# Antibody Fv design against ribosomal protein uL23

Target, bacterial large ribosomal subunit protein uL23: MSNYKVIKTVVLTEKSSAAMEDQNKYTFKVASSANKIEIANAVQKIFNVKVQSVNTMNYTGKKKRQRTAMAGKKANWKKAIVTLKSGEIINLY

Starting Fv, with VH and VL each numbered sequentially: VH: QVQLVQSGAEVKKPGASVKVSCKASGYLSDHYTLNWVRQAPGQGLEWMGEIIAFVNKLYYDEKFQGRVTMTRDTSISTAYMELSRLRSDDTAVYYCARHEYDDDDDYVYWGQGTTVTVSS VL: DIQMTQSPSFLSASVGDRVTITCRASQSIGSDLAWYQQKPEKAPKRLIYKASTLDSGVPSRFSGSGSGTEFTLTISSLQPEDFATYYCQQLYQPPLTFGQGTKLEIK

Predicted structure:
């Protein structure tokens, strides 16, 4: 899987921003099929950093209320909390 | 589909700057990168840099570091590449290329190119 | 930086010939390689991505193979419209470098 397909977006909330500043942990939305090894490699290659660890959580998509043939559940998604090696930083502006 | 339309040809003197625009239209994905690639007359393709839009990360090739600035105005779906302190060897066609990543497929779209001529 | 080296730089062939162009990466890029065709005064057109996946609308006479550091583009039966310059590009990590190109001319 291409590194550009593994990482879907950065998650920026009050909680995730604090984790970046306090614990050098970065939160991403990632491809649901991606494993921890693929996620670590993608982060290392896209951001040119070294990764210490990856934790993942699977989420179910929310159900949509629609009267069309498209009525149904949003796709499942995966969140990754990536801990960088000491001295590494990602600038997310 | 996606279409990229670039700004028109430019003639510049050495030492000046040029800013090339690239406007995207059509059904646009948020999961994209935008690349700038140039080609001097009779030469190969030369990657200049990219914006990795979905994580807001910029890369420049080191030969252009300090002279190139790549920006976007997302409100009008337009990207810009500005090259400063122009030299005659900056004469080239400048392309924007948009890569969109889907779960199953990758897509690439190219602008038509912008000719920049640097002469005294 | 990952350097991409194409061979040959120049190729002369006849309509109907089988043509092979190679591209070598200075380090492993997995399968993250694309092939482009460029005709004079036109933007490049992607033919192959992920080393072997044919892009939409590209004739089946084009094929790609390889992984790691060595890749090939093959045209199984050369057609008049195939005379162009061909480039490989690695998409594994920035800078996303191109090969120097292979110019394919008709005999």
């Amino acid at each position: 899987m291409s590194n550009y397909k593994v990482i879907k977006t950065v998650v920026l909330t009050e909680k995730s921003s604090a984790a970046m500043e306090d614990q050098n942990k970065y939160t991403f939305k990632v491809a649901s099929s991606a494993n921890k090894i693929e996620i670590a490699n993608a982060v290392q290659k896209i951001f040119n950093v070294k990764v210490q660890s990856v934790n993942t959580m699977n989420y179910t998509g929310k159900k949509k209320r629609q009267r069309t043939a498209m009525a149904g559940k949003k796709a499942n998604w995966k969140k990754a909390i990536v801990t960088l090696k000491s001295g590494e930083i990602i600038n997310l502006y | 589909q996606v279409q990229l339309v670039q700004s028109g040809a430019e003639v510049k003197k050495p030492g000046a700057s040029v800013k090339v625009s690239c406007k995207a239209s059509g059904y646009l994905s948020d999961h994209y990168t935008l690349n700038w690639v140039r080609q001097a007359p009779g030469q190969g393709l030369e990657w200049m840099g990219e914006i990795i839009a979905f994580v807001n990360k910029l890369y420049y090739d080191e030969k252009f570091q300090g002279r190139v600035t790549m920006t976007r105005d997302t409100s009008i779906s337009t990207a810009y590449m500005e090259l400063s302190r122009l030299r005659s060897d900056d004469t080239a066609v400048y392309y924007c290329a948009r890569h969109e990543y889907d779960d199953d497929d990758d897509y690439v779209y190219w602008g038509q190119g912008t000719t920049v001529t640097v002469s005294s | 930086d990952i350097q991409m080296t194409q061979s040959p730089s120049f190729l002369s062939a006849s309509v109907g010939d089988r043509v092979t162009i190679t591209c070598r990466a200075s380090q492993s890029i997995g399968s993250d390689l694309a092939w482009y065709q460029q005709k004079p005064e036109k933007a490049p057109k992607r033919l192959i991505y992920k080393a072997s996946t044919l892009d939409s609308g590209v004739p089946s006479r084009f094929s790609g193979s390889g992984s790691g550091t060595e890749f090939t583009l093959t045209i199984s039966s050369l057609q008049p419209e195939d005379f162009a310059t061909y480039y490989c590009q690695q998409l594994y990590q920035p800078p996303l470098t191109f090969g120097q190109g292979t110019k394919l001319e008709i005999k």

All structures and binding outcomes here are computed rather than measured.

## 1. VH Y101→V

With VH Y101→V, the modelled complex appears less stable than the baseline, which is the starting Fv. Valine in this CDR-H3 position still lies against target Y4 and K5, but VH I52 loses its contact with target Y4. The smaller side chain probably fills the site less well.

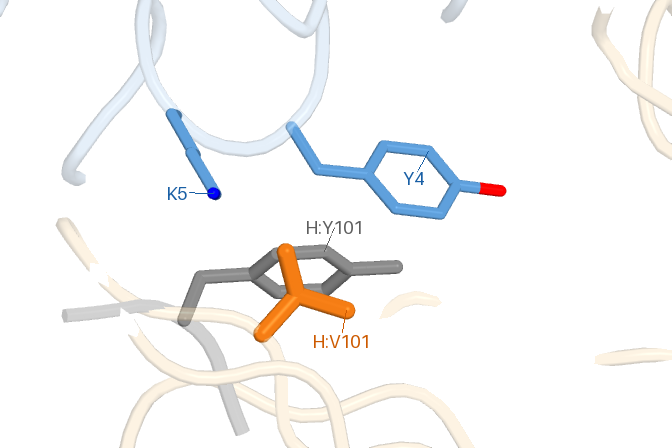
VH Y101→V beside target Y4 and K5, with the old side chain gray, the new one orange and target residues blue. Dashes in these pictures mark polar contacts in a single prediction; the text follows the consensus of the predictions, so the two can differ.

## 2. VH V55→M

VH V55→M sends predicted binding far below the baseline. The CDR-H2 valine rests on target F47, and the mutant cannot be placed reliably. Methionine is also hydrophobic, so its extra length may be the problem.

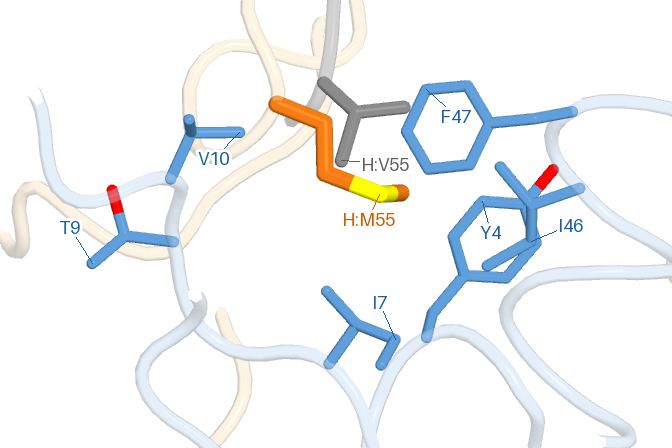
VH V55→M with target Y4, I7, T9, V10, I46 and F47.

## 3. VH Y101→N + VL Y92→R

Following VH Y101→N + VL Y92→R, the Fv is predicted to bind much more weakly, with no dependable binding mode. In the baseline, VH Y101 covers target Y4 and K5, while VL Y92 in CDR-L3 contacts target K45 and hydrogen-bonds to target N3 through its own backbone. Both rings disappear and arginine may repel the lysine, but the effects cannot be separated.

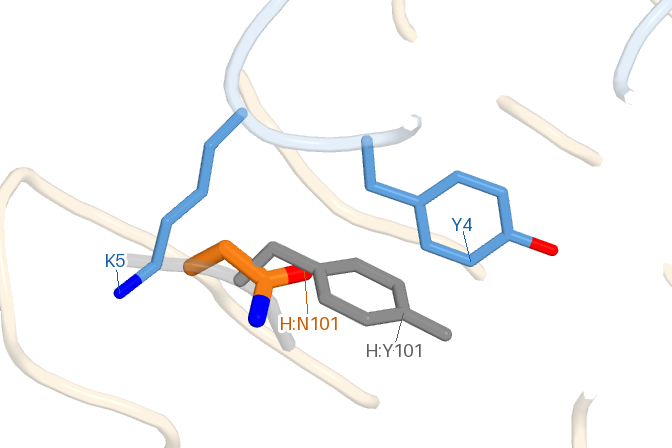
VH Y101→N with target Y4 and K5.

## 4. VH Y101→R

VH Y101→R yields a much looser predicted binder whose position on the target is uncertain. Replacing the ring that meets target Y4 and K5 with a positive charge plausibly costs packing and adds repulsion.

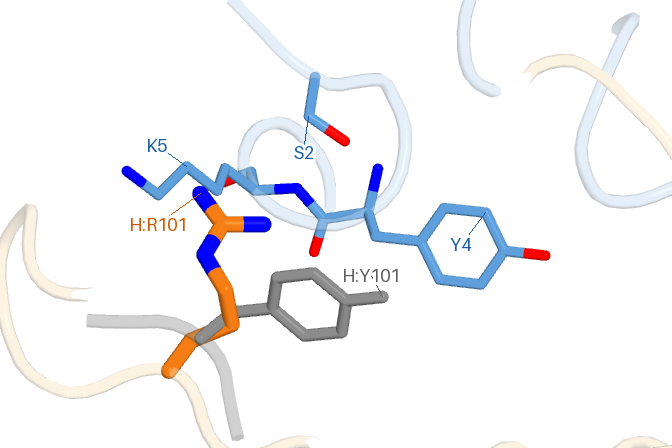
VH Y101→R laid onto the baseline pose, with target S2, Y4 and K5.

## 5. VH N56→V + VL D32→K

VH N56→V + VL D32→K severely compromises predicted affinity, leaving no trustworthy pose. VH N56 in CDR-H2 contacts target Y93 and hydrogen-bonds to its backbone, which a valine side chain cannot do. VL D32 in CDR-L1 only grazes target S2, though reversing its charge may be unfavorable near this lysine-rich surface.

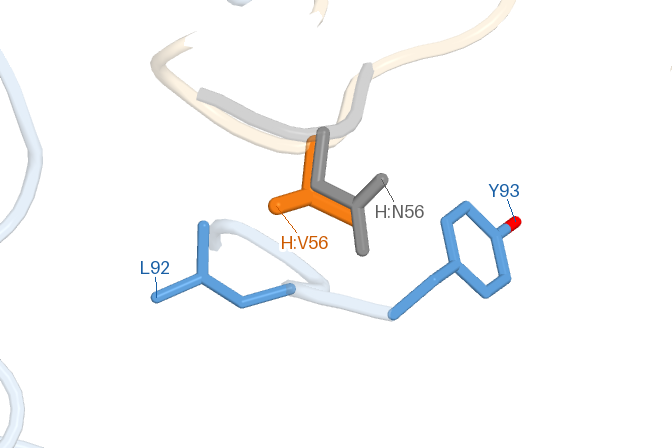
VH N56→V, from the double mutant, with target L92 and Y93.

## 6. VH N56→V

With VH N56→V alone, predicted affinity sinks below the baseline. The hold on target Y93 disappears, and VH F54 loses its contact with target K8 and its backbone hydrogen bond to target T9. The drop is milder than in mutant 5, suggesting that VL D32→K adds harm there.

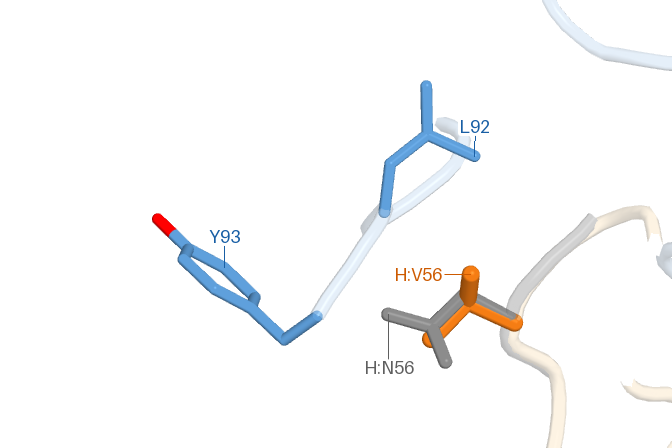
VH N56→V with target L92 and Y93.

## 7. VH Y59→E

Carrying VH Y59→E, the modelled complex appears less stable than the baseline. The CDR-H2 tyrosine lies against target I46 and bonds to its backbone, whereas glutamate hardly reaches it. VH K57 picks up similar contacts, apparently without making up for the lost ring.

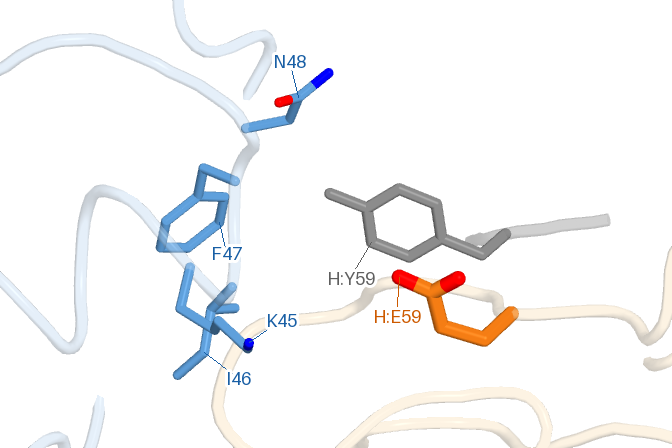
VH Y59→E with target K45, I46, F47 and N48.

## 8. VH N56→R

VH N56→R moves predicted binding up from the baseline. Arginine reaches target V10 and L12, and its backbone hydrogen-bonds to that of target Y93. VH F54 gains a backbone bond with target V10 and VH V55 meets target F28, although VH Y101 loses target K5. Unlike valine, arginine seems long enough to cover this hydrophobic patch. The mutant becomes the baseline.

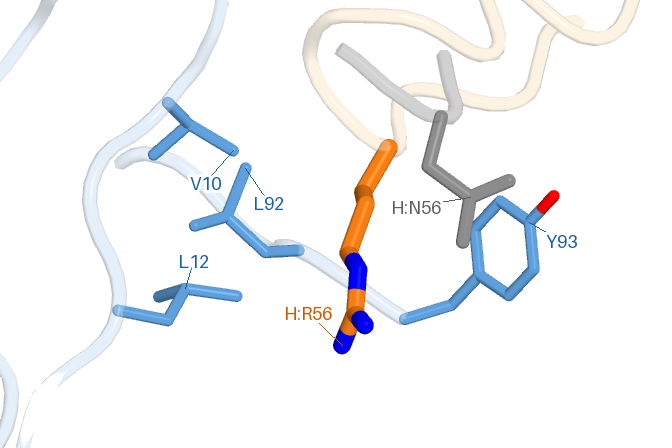
VH N56→R with target V10, L12, L92 and Y93.

## 9. VH K57→Y + VL Q93→V

Following VH K57→Y + VL Q93→V, the Fv is predicted to bind more strongly. The CDR-H2 tyrosine keeps lysine's contact with target F47 and adds I90 and N91. The CDR-L3 valine settles against target K45, which glutamine only brushes, and VH Y101 regains target K5. Either substitution could help through added nonpolar contact, and both are carried forward.

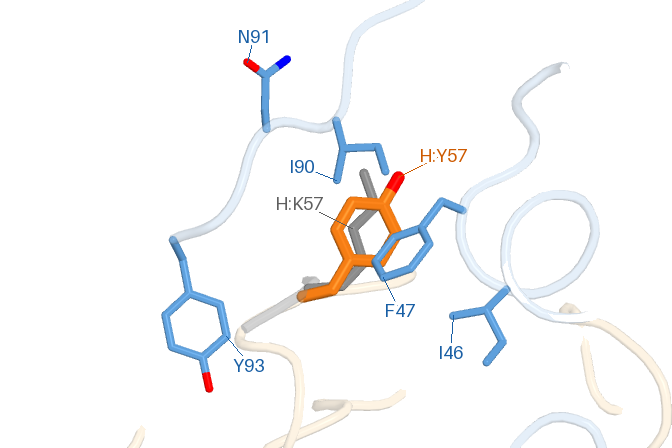
VH K57→Y with target I46, F47, I90, N91 and Y93.

## 10. VH D105→N + VL L96→N

VH D105→N + VL L96→N yields a looser predicted binder. VH position 105 in CDR-H3 skims target K5 either way, while VL position 96 in CDR-L3 loses a faint contact with target Y4. The cost may be indirect, since target K5 loses both its salt bridge with VH D106 and a hydrogen bond with the VH D103 backbone.

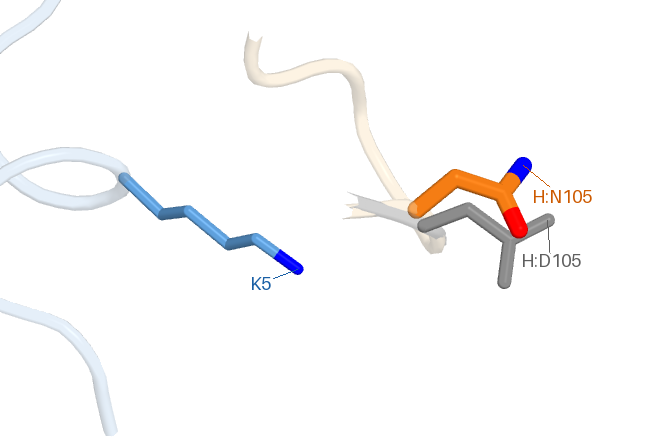
VH D105→N with target K5.

## 11. VH I51→N

The VH I51→N substitution boosts predicted affinity. This CDR-H2 position stays against target Y93 and now hydrogen-bonds to it, while VH V55 gains contact with target T9. The amide probably helps by offering a polar partner that isoleucine lacks. The substitution joins the baseline.

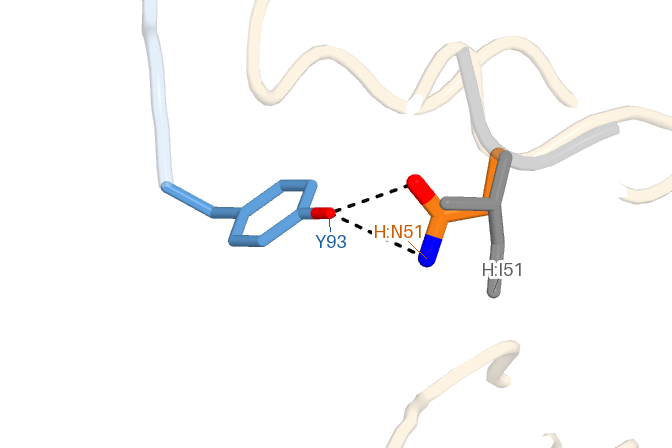
VH I51→N with target Y93.

## 12. VH D106→F + VL D32→S

With VH D106→F + VL D32→S, predicted affinity sinks far below the baseline. VH position 106 in CDR-H3 trades its salt bridge with target K5 for contacts with target N91, L92 and Y93, suggesting a shifted pose. The bridge from VH D103 to target K8 also breaks, and VL S32 makes no lasting contact. Lost charge pairing is a plausible cause, though neither substitution is tested alone.

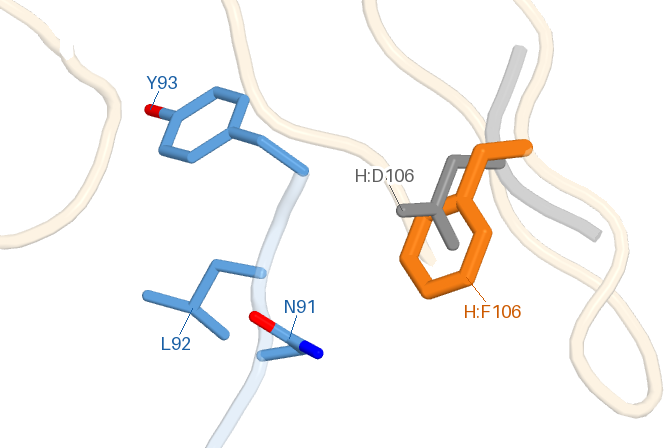
VH D106→F with target N91, L92 and Y93, the baseline Fv laid onto the new pose.

## 13. VH Y57→W

Carrying VH Y57→W, the modelled complex appears less stable than the baseline. Tryptophan keeps target F47 and I90, adds I46 and N91, and bonds to the I46 backbone. However, VH V55 loses target V10, so the larger ring may disturb neighboring packing.

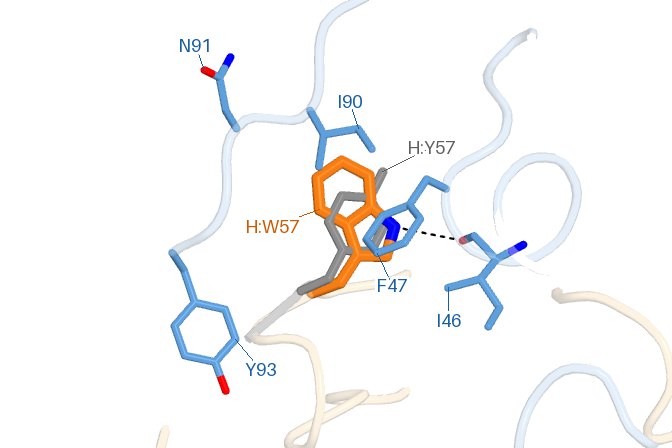
VH Y57→W with target I46, F47, I90, N91 and Y93.

## 14. VL D32→N + VL L91→Y

VL D32→N + VL L91→Y leaves predicted binding about flat. VL position 32 still grazes target S2, and the CDR-L3 tyrosine brushes target S2 and Y4, where leucine brushes only Y4. Both positions seem peripheral, and the baseline is unchanged.

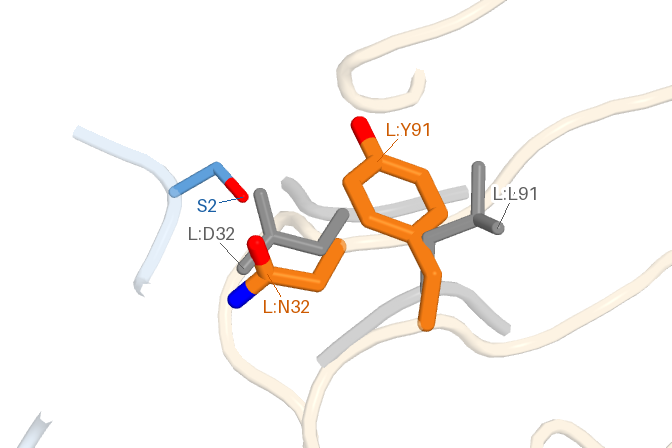
VL D32→N + VL L91→Y with target S2.

## 15. VH V55→Y

Following VH V55→Y, the Fv is predicted to bind much more weakly. Valine sits among target T9, V10, F28 and F47; tyrosine loses F28 and spreads to Y4, I7 and I46. New polar contacts form, but VH H31 loses its hydrogen bonds to the target Y4 and I7 backbone, and VH E50 loses its bond to target Y4. As with methionine, the side chain seems too large.

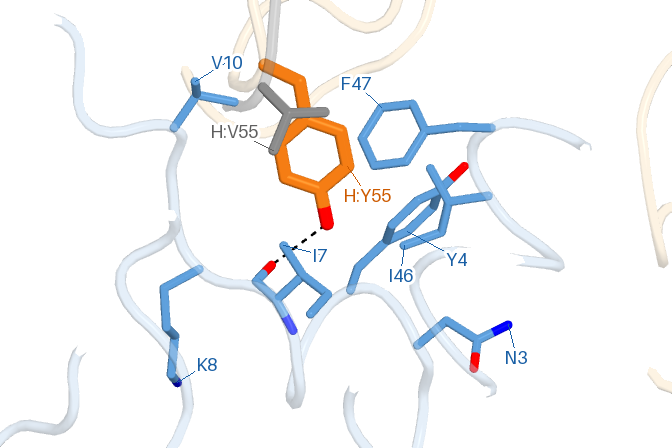
VH V55→Y with target N3, Y4, I7, K8, V10, I46 and F47.

## 16. VH Y57→R + VH Y101→F

VH Y57→R + VH Y101→F yields a looser predicted binder. Arginine bonds to the backbone of target F47 and N91 but gives up I90, while phenylalanine keeps target Y4 and K5. VH V55 also loses target V10, and VL V93 loses target K45. Reduced packing may explain the drop, but a role for the missing VH Y101 hydroxyl cannot be excluded.

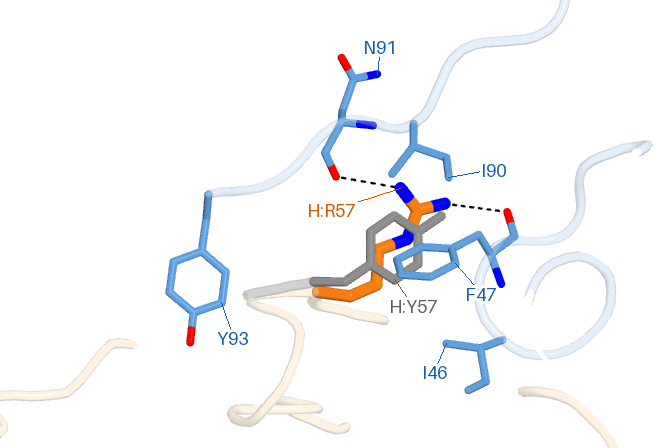
VH Y57→R with target I46, F47, I90, N91 and Y93.

## 17. VH T33→S + VH D103→Y

With VH T33→S + VH D103→Y, predicted affinity stays about level with the baseline. Serine in CDR-H1 loses threonine's contact with target Y4, and tyrosine in CDR-H3 exchanges a salt bridge with target K8 for a glancing contact with K5. The contacts do not explain why these losses are tolerated. Neither substitution is kept.

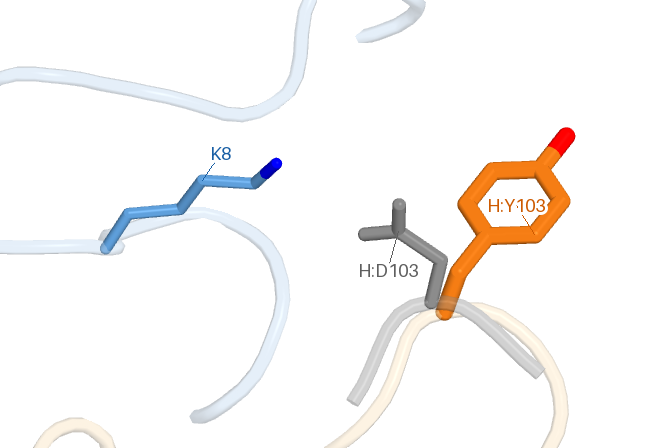
VH D103→Y with target K8.

## 18. VH F54→E

Carrying VH F54→E, the modelled complex appears far less stable than the baseline. Glutamate in this CDR-H2 position keeps the backbone bond with target V10 and touches T9, but loses the ring's packing against target Y4 and I7. VH D102 and D106 also lose their bonds to target K5. The site appears to need a hydrophobic group.

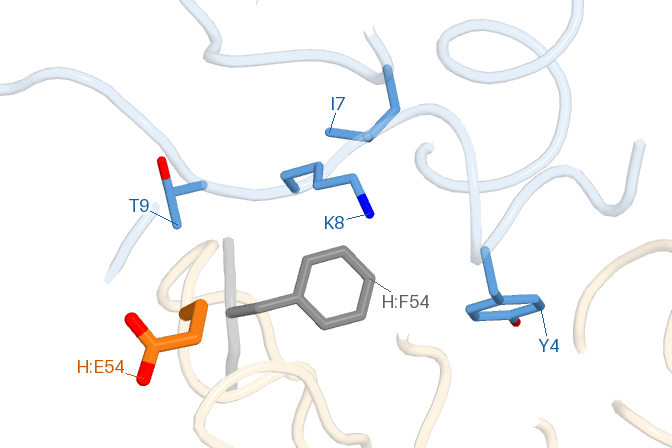
VH F54→E with target Y4, I7, K8 and T9.

## Final design and target preferences

The best design is mutant 11, which carries VH I51→N + VH N56→R + VH K57→Y + VL Q93→V. It is predicted to bind far better than the starting Fv, with a confidently modelled interface.

Final Fv: VH: QVQLVQSGAEVKKPGASVKVSCKASGYLSDHYTLNWVRQAPGQGLEWMGENIAFVRYLYYDEKFQGRVTMTRDTSISTAYMELSRLRSDDTAVYYCARHEYDDDDDYVYWGQGTTVTVSS VL: DIQMTQSPSFLSASVGDRVTITCRASQSIGSDLAWYQQKPEKAPKRLIYKASTLDSGVPSRFSGSGSGTEFTLTISSLQPEDFATYYCQQLYVPPLTFGQGTKLEIK

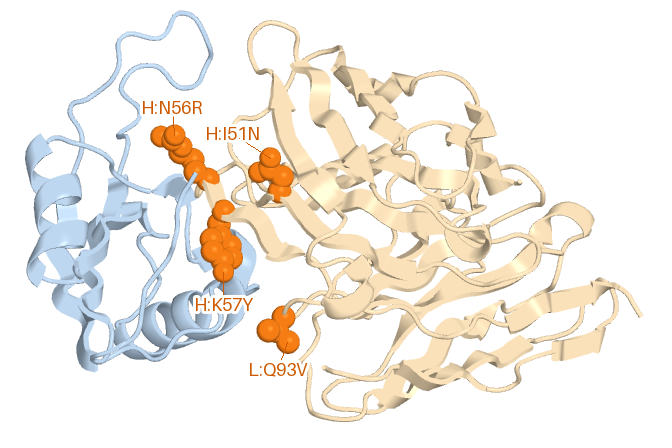
The final complex, with the target pale blue, the Fv pale orange and side chains that differ from the start as orange spheres.

The predictions favor an interface built around CDR-H2. VH F54 supplies a ring against target Y4 and I7, and compact VH V55 fits among target V10, F28 and F47. VH N51 offers a hydrogen bond to target Y93, while long VH R56 reaches target V10 and L12. Tyrosine is the preferred residue among those tried at VH 57, 59 and 101, although the gain from VH Y57 is seen only together with VL V93.

Around this core, the models favor keeping the hydrogen bonds from VH H31 and E50 to target Y4, acidic VH D106 opposite target K5, and VL Y92 and V93 against target K45. They argue against larger side chains at VH 55, valine at VH 56, tryptophan at VH 57, glutamate at VH 54 or 59, and small or positive residues at VH 101.